# Substitutions in a minibinder against a Nostocales aspartic protease

The target was a retroviral-like aspartic protease family protein from Nostocales.

Target sequence: MLRIYETEALVDTGAVRTVLPMSIALELGLRIRGQQIAQYANGNEESIGVTEPVIIELVGREITEATLVTGNIVLIGQTVLETLDLLVDCRNQRLLPNPEHPNYPVMRI

Starting minibinder, the first reference: PSARAYIYYVNVQEVTEEEFVALYRRLLRRSQRGGGVRNELDGEPVRIRSAEEALEFLRRARAAQ

The two are predicted to dock like this:
């Protein structure tokens, strides 16, 4: 079974992990394989579902990653941005390949 | 900012070989660079560089479960 969802996702450099709403997870038939305790800035904690891996494609680059299931919009987290070596262009409100390596991603370790 | 994202979910036990190969042909055409499409098997990184490699990956992934 292969399902595809296309969306305008919000880039959130304050988030570590990428997040999907439950509604999108259900539309994809995506299964929850685990739970993670998440702590918000106010100190509150919540148990959040963790999905089976999905392929996330941005700017012609792709990563396979398990996501968190919460909220009401798709949020792209810092892990995806770093792995795909994408920078936020705040002036034009878009993602760009790192100009130092425009043709290939480089991840610092 | 926002960005156009494509999210693909593949259930390796339920997907047909034709569907899986078609997915990887699409991803390979859309890739901005050589080196193939990244994936993971049993916690190890794997690169898929052709439709034939995608099929082999699928068979390995099914066997590992």
């Amino acid at each position: 079974m292969l399902r595809i969802y296309e969306t305008e996702a919000l880039v959130d450099t304050g988030a570590v992990r990428t997040v999907l709403p439950m509604s999108i997870a259900l539309e994809l038939g995506l299964r929850i394989r685990g739970q993670q305790i998440a702590q918000y800035a106010n100190g509150n904690e919540e148990s959040i579902g963790v999905t089976e891996p999905v392929i996330i494609e941005l700017v012609g680059r792709e990563i396979t990653e398990a996501t968190l299931v919460t909220g009401n919009i798709v949020l792209i987290g810092q892990t995806v941005l770093e792995t795909l070596d994408l920078l936020v262009d705040c002036r034009n409100q878009r993602l760009l390949p790192n100009p130092e390596h425009p043709n290939y991603p480089v991840m610092r370790i | 900012p926002s960005a156009r994202a494509y999210i693909y979910y593949v259930n390796v036990q339920e997907v047909t070989e034709e569907e899986f190969v078609a997915l990887y042909r699409r991803l390979l055409r859309r890739s901005q660079r050589g080196g193939g499409v990244r994936n993971e098997l049993d916690g190890e990184p794997v690169r898929i560089r052709s439709a034939e490699e995608a099929l082999e990956f699928l068979r390995r992934a099914r066997a590992a479960q």

All structures and binding outcomes described here were computed rather than measured.

## 1. P1Y, Y8H and V37Q

Following P1Y, Y8H and V37Q, predicted binding was greatly reduced, and the starting design remained the reference.

Binder P1 had rested against target V11, V88 and Q93, with a backbone hydrogen bond to V11. Y8, in the binder's first strand, had touched target I4, I55 and E57 and hydrogen-bonded to E57, while V37, in the second strand, had met target E62. Histidine may have covered the isoleucines less well than tyrosine, but the mutant could not be placed reliably, so the cause stayed open.

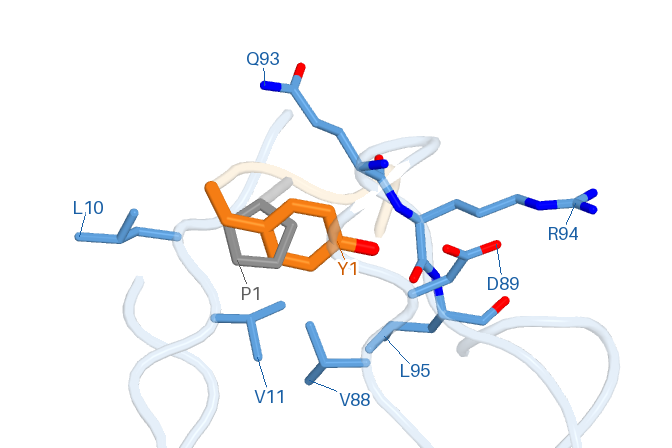
Binder P1Y near target V11, V88 and Q93, with the old side chain gray, the new one orange and target residues blue. Only one of the repeated predictions is pictured each time, with dashes for its possible hydrogen bonds; some don't hold up in repeat predictions, and the text doesn't count them.

## 2. I7T, Y9A and R33Y

For the I7T, Y9A and R33Y mutant, predicted affinity declined steeply, and the reference was kept.

In the binder's first strand, I7 had touched target V54, and Y9 had spread across target M1, L28, G29, L30 and V54 while hydrogen-bonding to E52. Binder loop residue R33 had lain against target N103, Y104 and P105. Threonine and alanine offer much less nonpolar surface than the residues they replaced, a plausible cost, though no trustworthy complex emerged to test that idea.

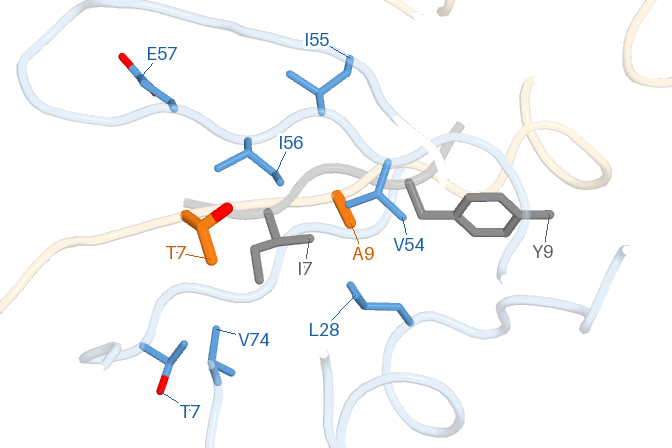
Binder Y9A and I7T, with target L28, V54 and I55 among the residues drawn.

## 3. A3L, Y8F and E14Y

Together, A3L, Y8F and E14Y pushed predicted binding far downward, leaving the reference unchanged.

Binder A3 had paired its backbone with target A9 and touched L95, and binder loop residue E14 had contacted target M1. Leucine might have crowded the first site, and phenylalanine at binder position 8 lacked the hydroxyl for bonding to target E57. With the mutant's position on the target uncertain, these remained guesses.

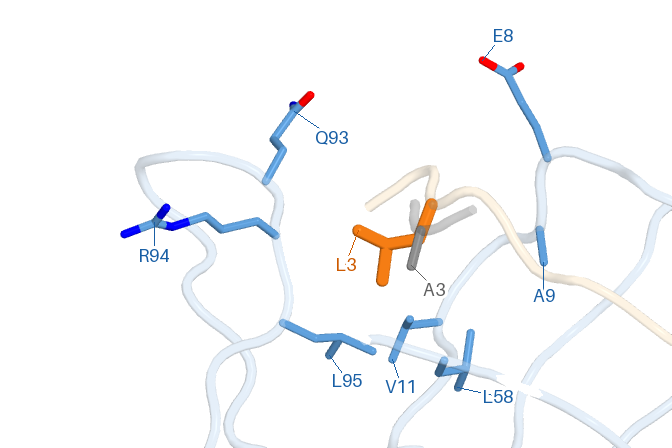
Binder A3L beside target A9, V11 and L95.

## 4. A5V

The A5V mutant was expected to bind more avidly than the reference, and it took over that role.

Binder A5, in the first strand, had offered only a backbone hydrogen bond to target T7. Valine kept that bond and reached target T7, A9, L58 and I76 with its side chain. Binder I7 also gained contact with target L28, and binder Q32 formed a backbone bond to target G60. Because this substitution came alone, the gain belonged to it. Valine probably filled a hydrophobic hollow that alanine had left open, and its branched shape also suits a strand.

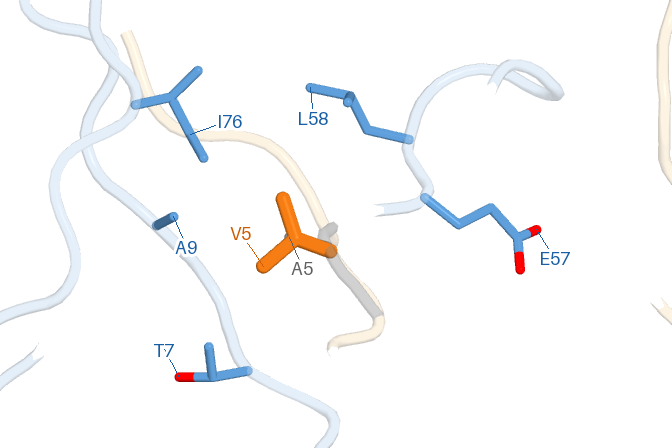
Binder A5V among target T7, A9, L58 and I76.

## 5. S2T, Y6F and N39Q

With S2T, Y6F and N39Q made, the binder was predicted to bind better, and all three entered the reference.

Binder S2 had only grazed the target, whereas T2 settled against target A9 and L10. Binder F6 lost tyrosine's hydrogen bond to target E6 but still lay against target E6 and E57, so that bond appeared dispensable. In the second strand, the longer Q39 made a hydrogen bond to target T64, which asparagine had scarcely reached. Either new contact could have helped, but their shares could not be separated.

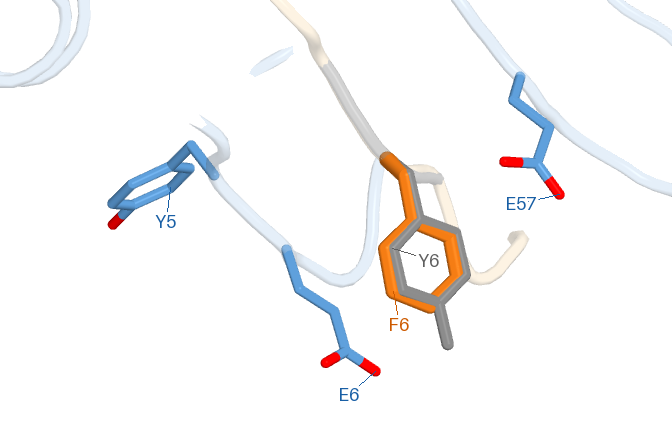
Binder Y6F with target Y5, E6 and E57.

## 6. F6N, I7N and L23W

The F6N, I7N and L23W mutant engaged the target far less strongly than the reference in the prediction, and was dropped.

Binder F6 and I7 had paired their backbones with target E57 and Y5, respectively, and I7 had touched target L28 and V54. L23, in the binder's helix, had met target L2. Asparagine is polar and tends to favor strands poorly, while tryptophan needs much more room than leucine. Any of these could have mattered, and the modelled complex was too uncertain to distinguish them.

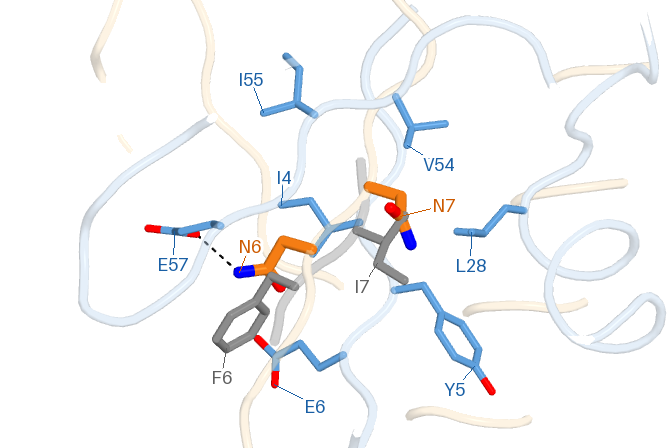
Binder I7N and F6N near target Y5, E6, L28, V54 and E57.

## 7. F6H and Y9R

Following F6H and Y9R, computed binding was reduced, and the reference stood.

Binder H6 kept its backbone bond to target E57 but no longer lay against that residue. Binder R9 traded a hydrogen bond with target E52 for a salt bridge and still touched target L28 and L30. However, it lost contact with target M1 and V54 and brought its positive charge near target R31. Binder E14 also lost its backbone bond to target M1. Both substitutions gave up contacts, so neither could be blamed alone.

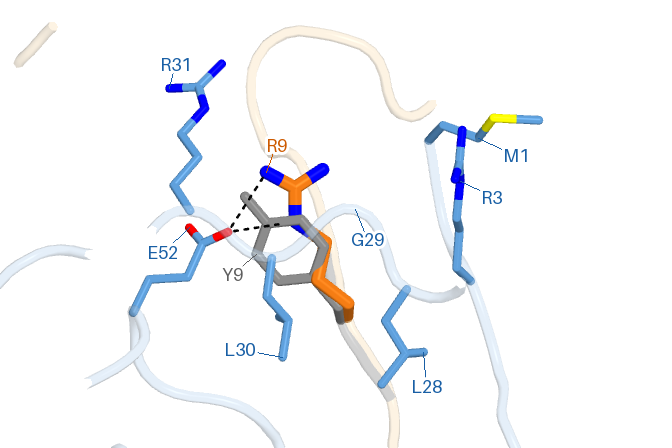
Binder Y9R among target L28, L30, R31 and E52.

## 8. N11E and R30M

For the N11E and R30M mutant, predicted affinity improved, and it became the reference.

Binder E11, in the first strand, kept the backbone bond to target M1 and added side-chain contact with it. In the helix, binder R30 had formed a salt bridge with target E57, whereas M30 lay along target E57, G60 and R61. Binder R26 took up a salt bridge to target E57, and binder L27 reached target E62, although binder Q32 left target G60. Methionine seemingly broadened the helix's contact while a neighbor supplied the charge.

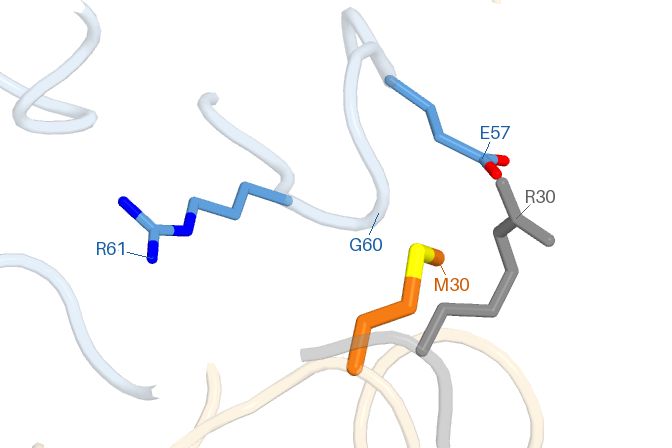
Binder R30M near target E57, G60 and R61, with the old binder laid onto the new pose.

## 9. M30R

On its own, M30R pushed predicted binding downward, so methionine stayed in the reference.

Binder R30 recovered its salt bridge to target E57 but lost methionine's contacts with target G60 and R61. The bridge from binder R26 and the contact between binder L27 and target E62 also disappeared. This reversal isolated position 30 and supported methionine's contribution to the previous mutant. Arginine probably just displaced another partner of target E57 while fitting the surrounding surface less well.

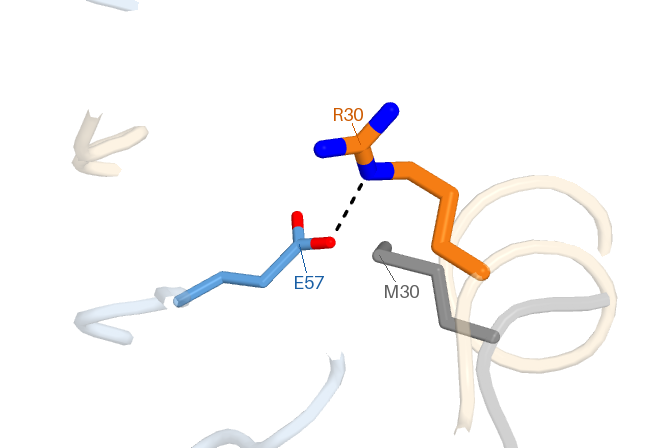
Binder M30R beside target E57, with the old binder laid onto the new pose.

## 10. F6H, Y9R and E14R

The F6H, Y9R and E14R mutant was expected to bind less avidly than the reference, and was set aside.

Binder H6 again lost side-chain contact with target E57. Binder R9 bridged to target E52 and hydrogen-bonded to the backbone of target G29, but sat near the like charges of target R3 and R31. Binder R14 retained glutamate's contacts with target M1 despite the charge reversal. F6H and Y9R had now lost together twice, which still did not separate their effects.

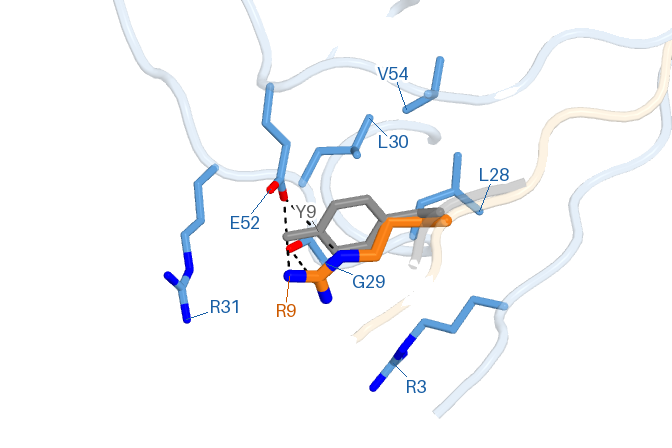
Binder Y9R with target R3, G29, R31 and E52.

## 11. A3Y and F6G

With A3Y and F6G made, the binder was predicted to bind much worse, and neither was retained.

Binder Y3 added contacts with target V11, Q93 and R94, but binder P1 lost its backbone bond to target V11 and its contact with V88, and binder V5 lost target I76. The large ring may have displaced the start of the strand. Binder G6 kept only the backbone bond to target E57, leaving no side chain against target E6 or E57, and its flexibility may have loosened the strand further.

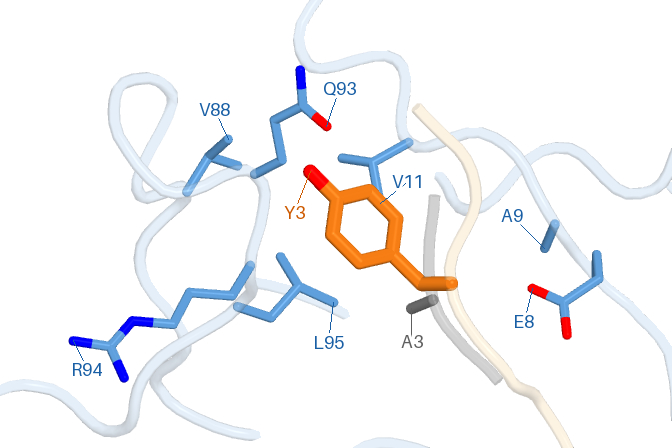
Binder A3Y near target V11, V88, Q93, R94 and L95.

## 12. R4H, F6L and R33A

The R4H, F6L and R33A mutant engaged the target more strongly in the prediction, and replaced the reference.

Binder H4, in the first strand, exchanged arginine's salt bridges to target E6 and E8 for hydrogen bonds and fitted against both. Binder L6 preserved phenylalanine's contacts, suggesting that an aromatic ring was unnecessary there. Binder position 33 only brushed target Y104 before and after, and binder Y9 regained target M1. Histidine's compact fit was a plausible benefit, but it was not tested alone.

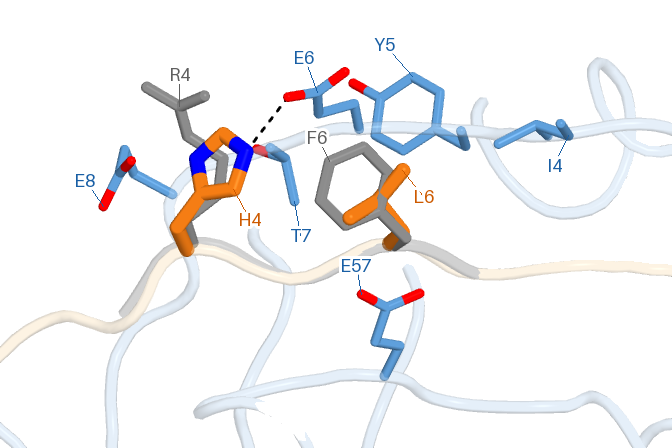
Binder R4H and F6L beside target E6, E8 and E57.

## 13. V5M and R38Y

Following V5M and R38Y, predicted binding was sharply reduced, and the reference held.

Binder M5 extended into the hydrophobic hollow, adding target I56 and V74. Meanwhile, binder H4 lost close contact with target E8, binder Y8 with target E57, and binder Y9 with target M1. Position 38, in the binder's second strand, hardly met the target with either side chain. Methionine may have overfilled the hollow and shifted the strand, although an effect of Y38 on the binder's fold could not be excluded.

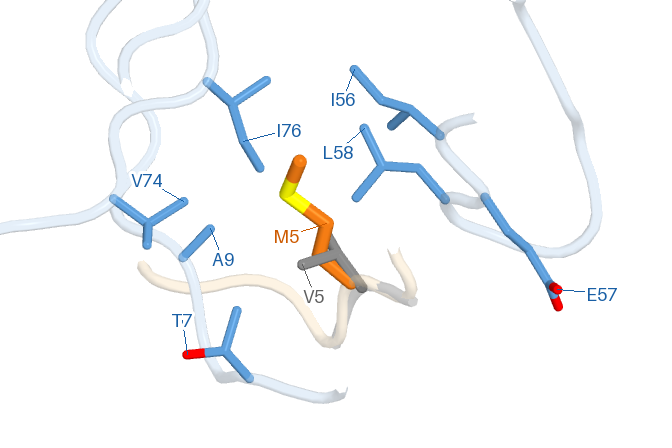
Binder V5M among target A9, I56, L58, V74 and I76.

## 14. L6R and Q39L

For the L6R and Q39L mutant, computed affinity declined steeply, and both substitutions were discarded.

Binder R6 kept leucine's contacts and added salt bridges to target E6 and E57. Binder L39 touched target I55 but lost the hydrogen bond to target T64, and binder V37 and Y9 lost target E62 and M1, respectively. These changes did not readily explain so large a drop. Exposed salt bridges often yield little, because charged groups must shed water to form them.

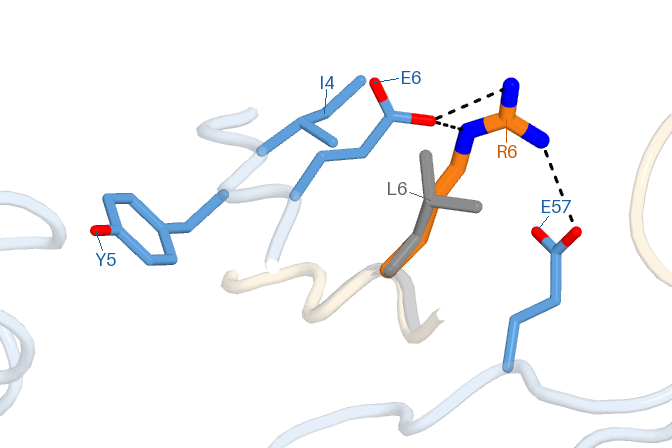
Binder L6R with target E6 and E57.

## 15. V5H, Y8H and E11A

Combined, V5H, Y8H and E11A pushed predicted binding far downward, and the reference was unchanged.

Binder V5 had occupied the hollow at target A9, L58 and I76, where a polar histidine would probably fit poorly. Binder Y8 had covered target L2, I4 and I55 and bonded to E57, while binder E11 had touched target M1. No dependable complex was obtained, so the loss could not be traced to one site.

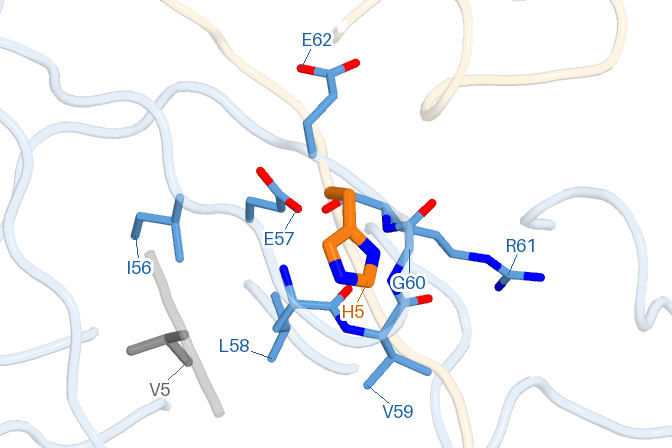
Binder V5H near target I56, E57 and L58, with the mutant laid onto the earlier design's pose.

## 16. L6I and Y9R

The L6I and Y9R mutant was expected to bind more avidly than the reference, and succeeded it.

Binder I6 kept leucine's contacts with target E6 and E57, and its branching may have steadied the strand. Binder R9 gave up target M1 and V54, but bridged to target E52 and hydrogen-bonded to the backbones of target L28 and G29, despite lying near target R3 and R31. Binder S31 gained a hydrogen bond to target E62. Arginine at position 9 was therefore acceptable in this setting. That cast suspicion on H6 in mutants 7 and 10, though the references also differed.

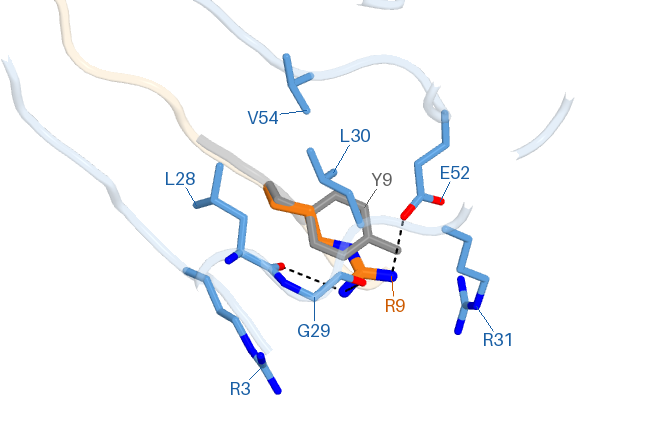
Binder Y9R near target R3, L28, G29, R31 and E52.

## 17. H4R and V37I

With H4R and V37I made, the binder was predicted to bind worse, so the reference remained.

Binder R4 restored the salt bridges to target E6 and E8 but lost histidine's close fit against E8. Binder I37 touched target E62 as valine had, while binder M30 lost target R61 and binder S31 lost its bond to target E62. The result agreed with a preference for histidine at position 4, although the bulkier I37 could also have disturbed the helix contacts.

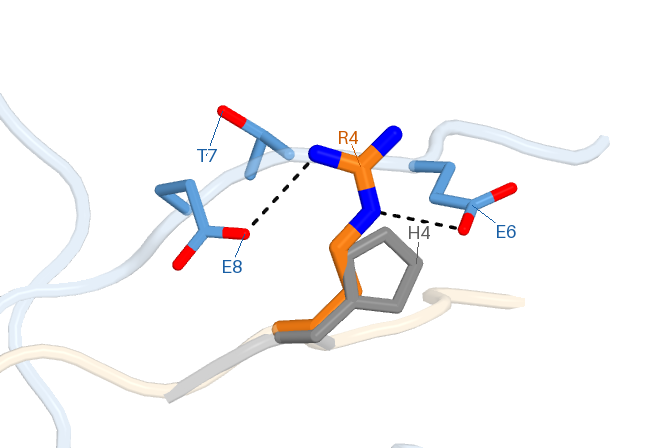
Binder H4R beside target E6, T7 and E8.

## The final design and the target's preferences

Mutant 16 was the best design overall, with a confidently modelled interface and much stronger predicted binding than the start. It carried S2T, R4H, A5V, Y6I, Y9R, N11E, R30M, R33A and N39Q.

Final sequence: PTAHVIIYRVEVQEVTEEEFVALYRRLLRMSQAGGGVRQELDGEPVRIRSAEEALEFLRRARAAQ

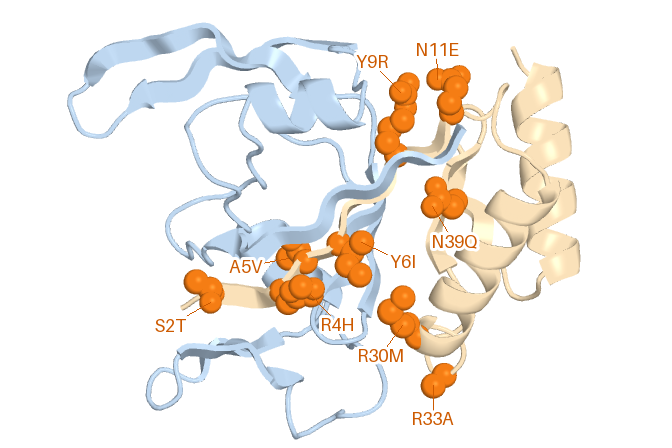
The final complex, with the target pale blue, the binder pale orange and side chains that differ from the start as orange spheres.

The predictions favored a first binder strand that paired its backbone with target residues from M1 to V11 on one side, and I55 and E57 on the other. The clearest side-chain preferences, each supported by a single substitution, were valine over alanine at binder position 5, facing target A9, L58 and I76, and methionine over arginine at position 30, along target E57, G60 and R61.

Evidence from combined substitutions favored a small residue at binder position 3, histidine at 4 beside target E6 and E8, and hydrophobic side chains at 6 and 7. It also supported tyrosine at 8 over target I4 and I55, arginine or tyrosine at 9 reaching target E52, and glutamine at 39 bonding to target T64.

Changes to avoid, with the caution that they came in combinations, were bulk at binder position 3, long or polar residues at 5, glycine or strongly polar residues at 6, polar residues at 7, and replacement of Y8. Mutants that placed arginine at 4, 6 or 30 all lost predicted affinity despite forming salt bridges, suggesting that a close fit mattered more than opposite charge around target E6, E8 and E57.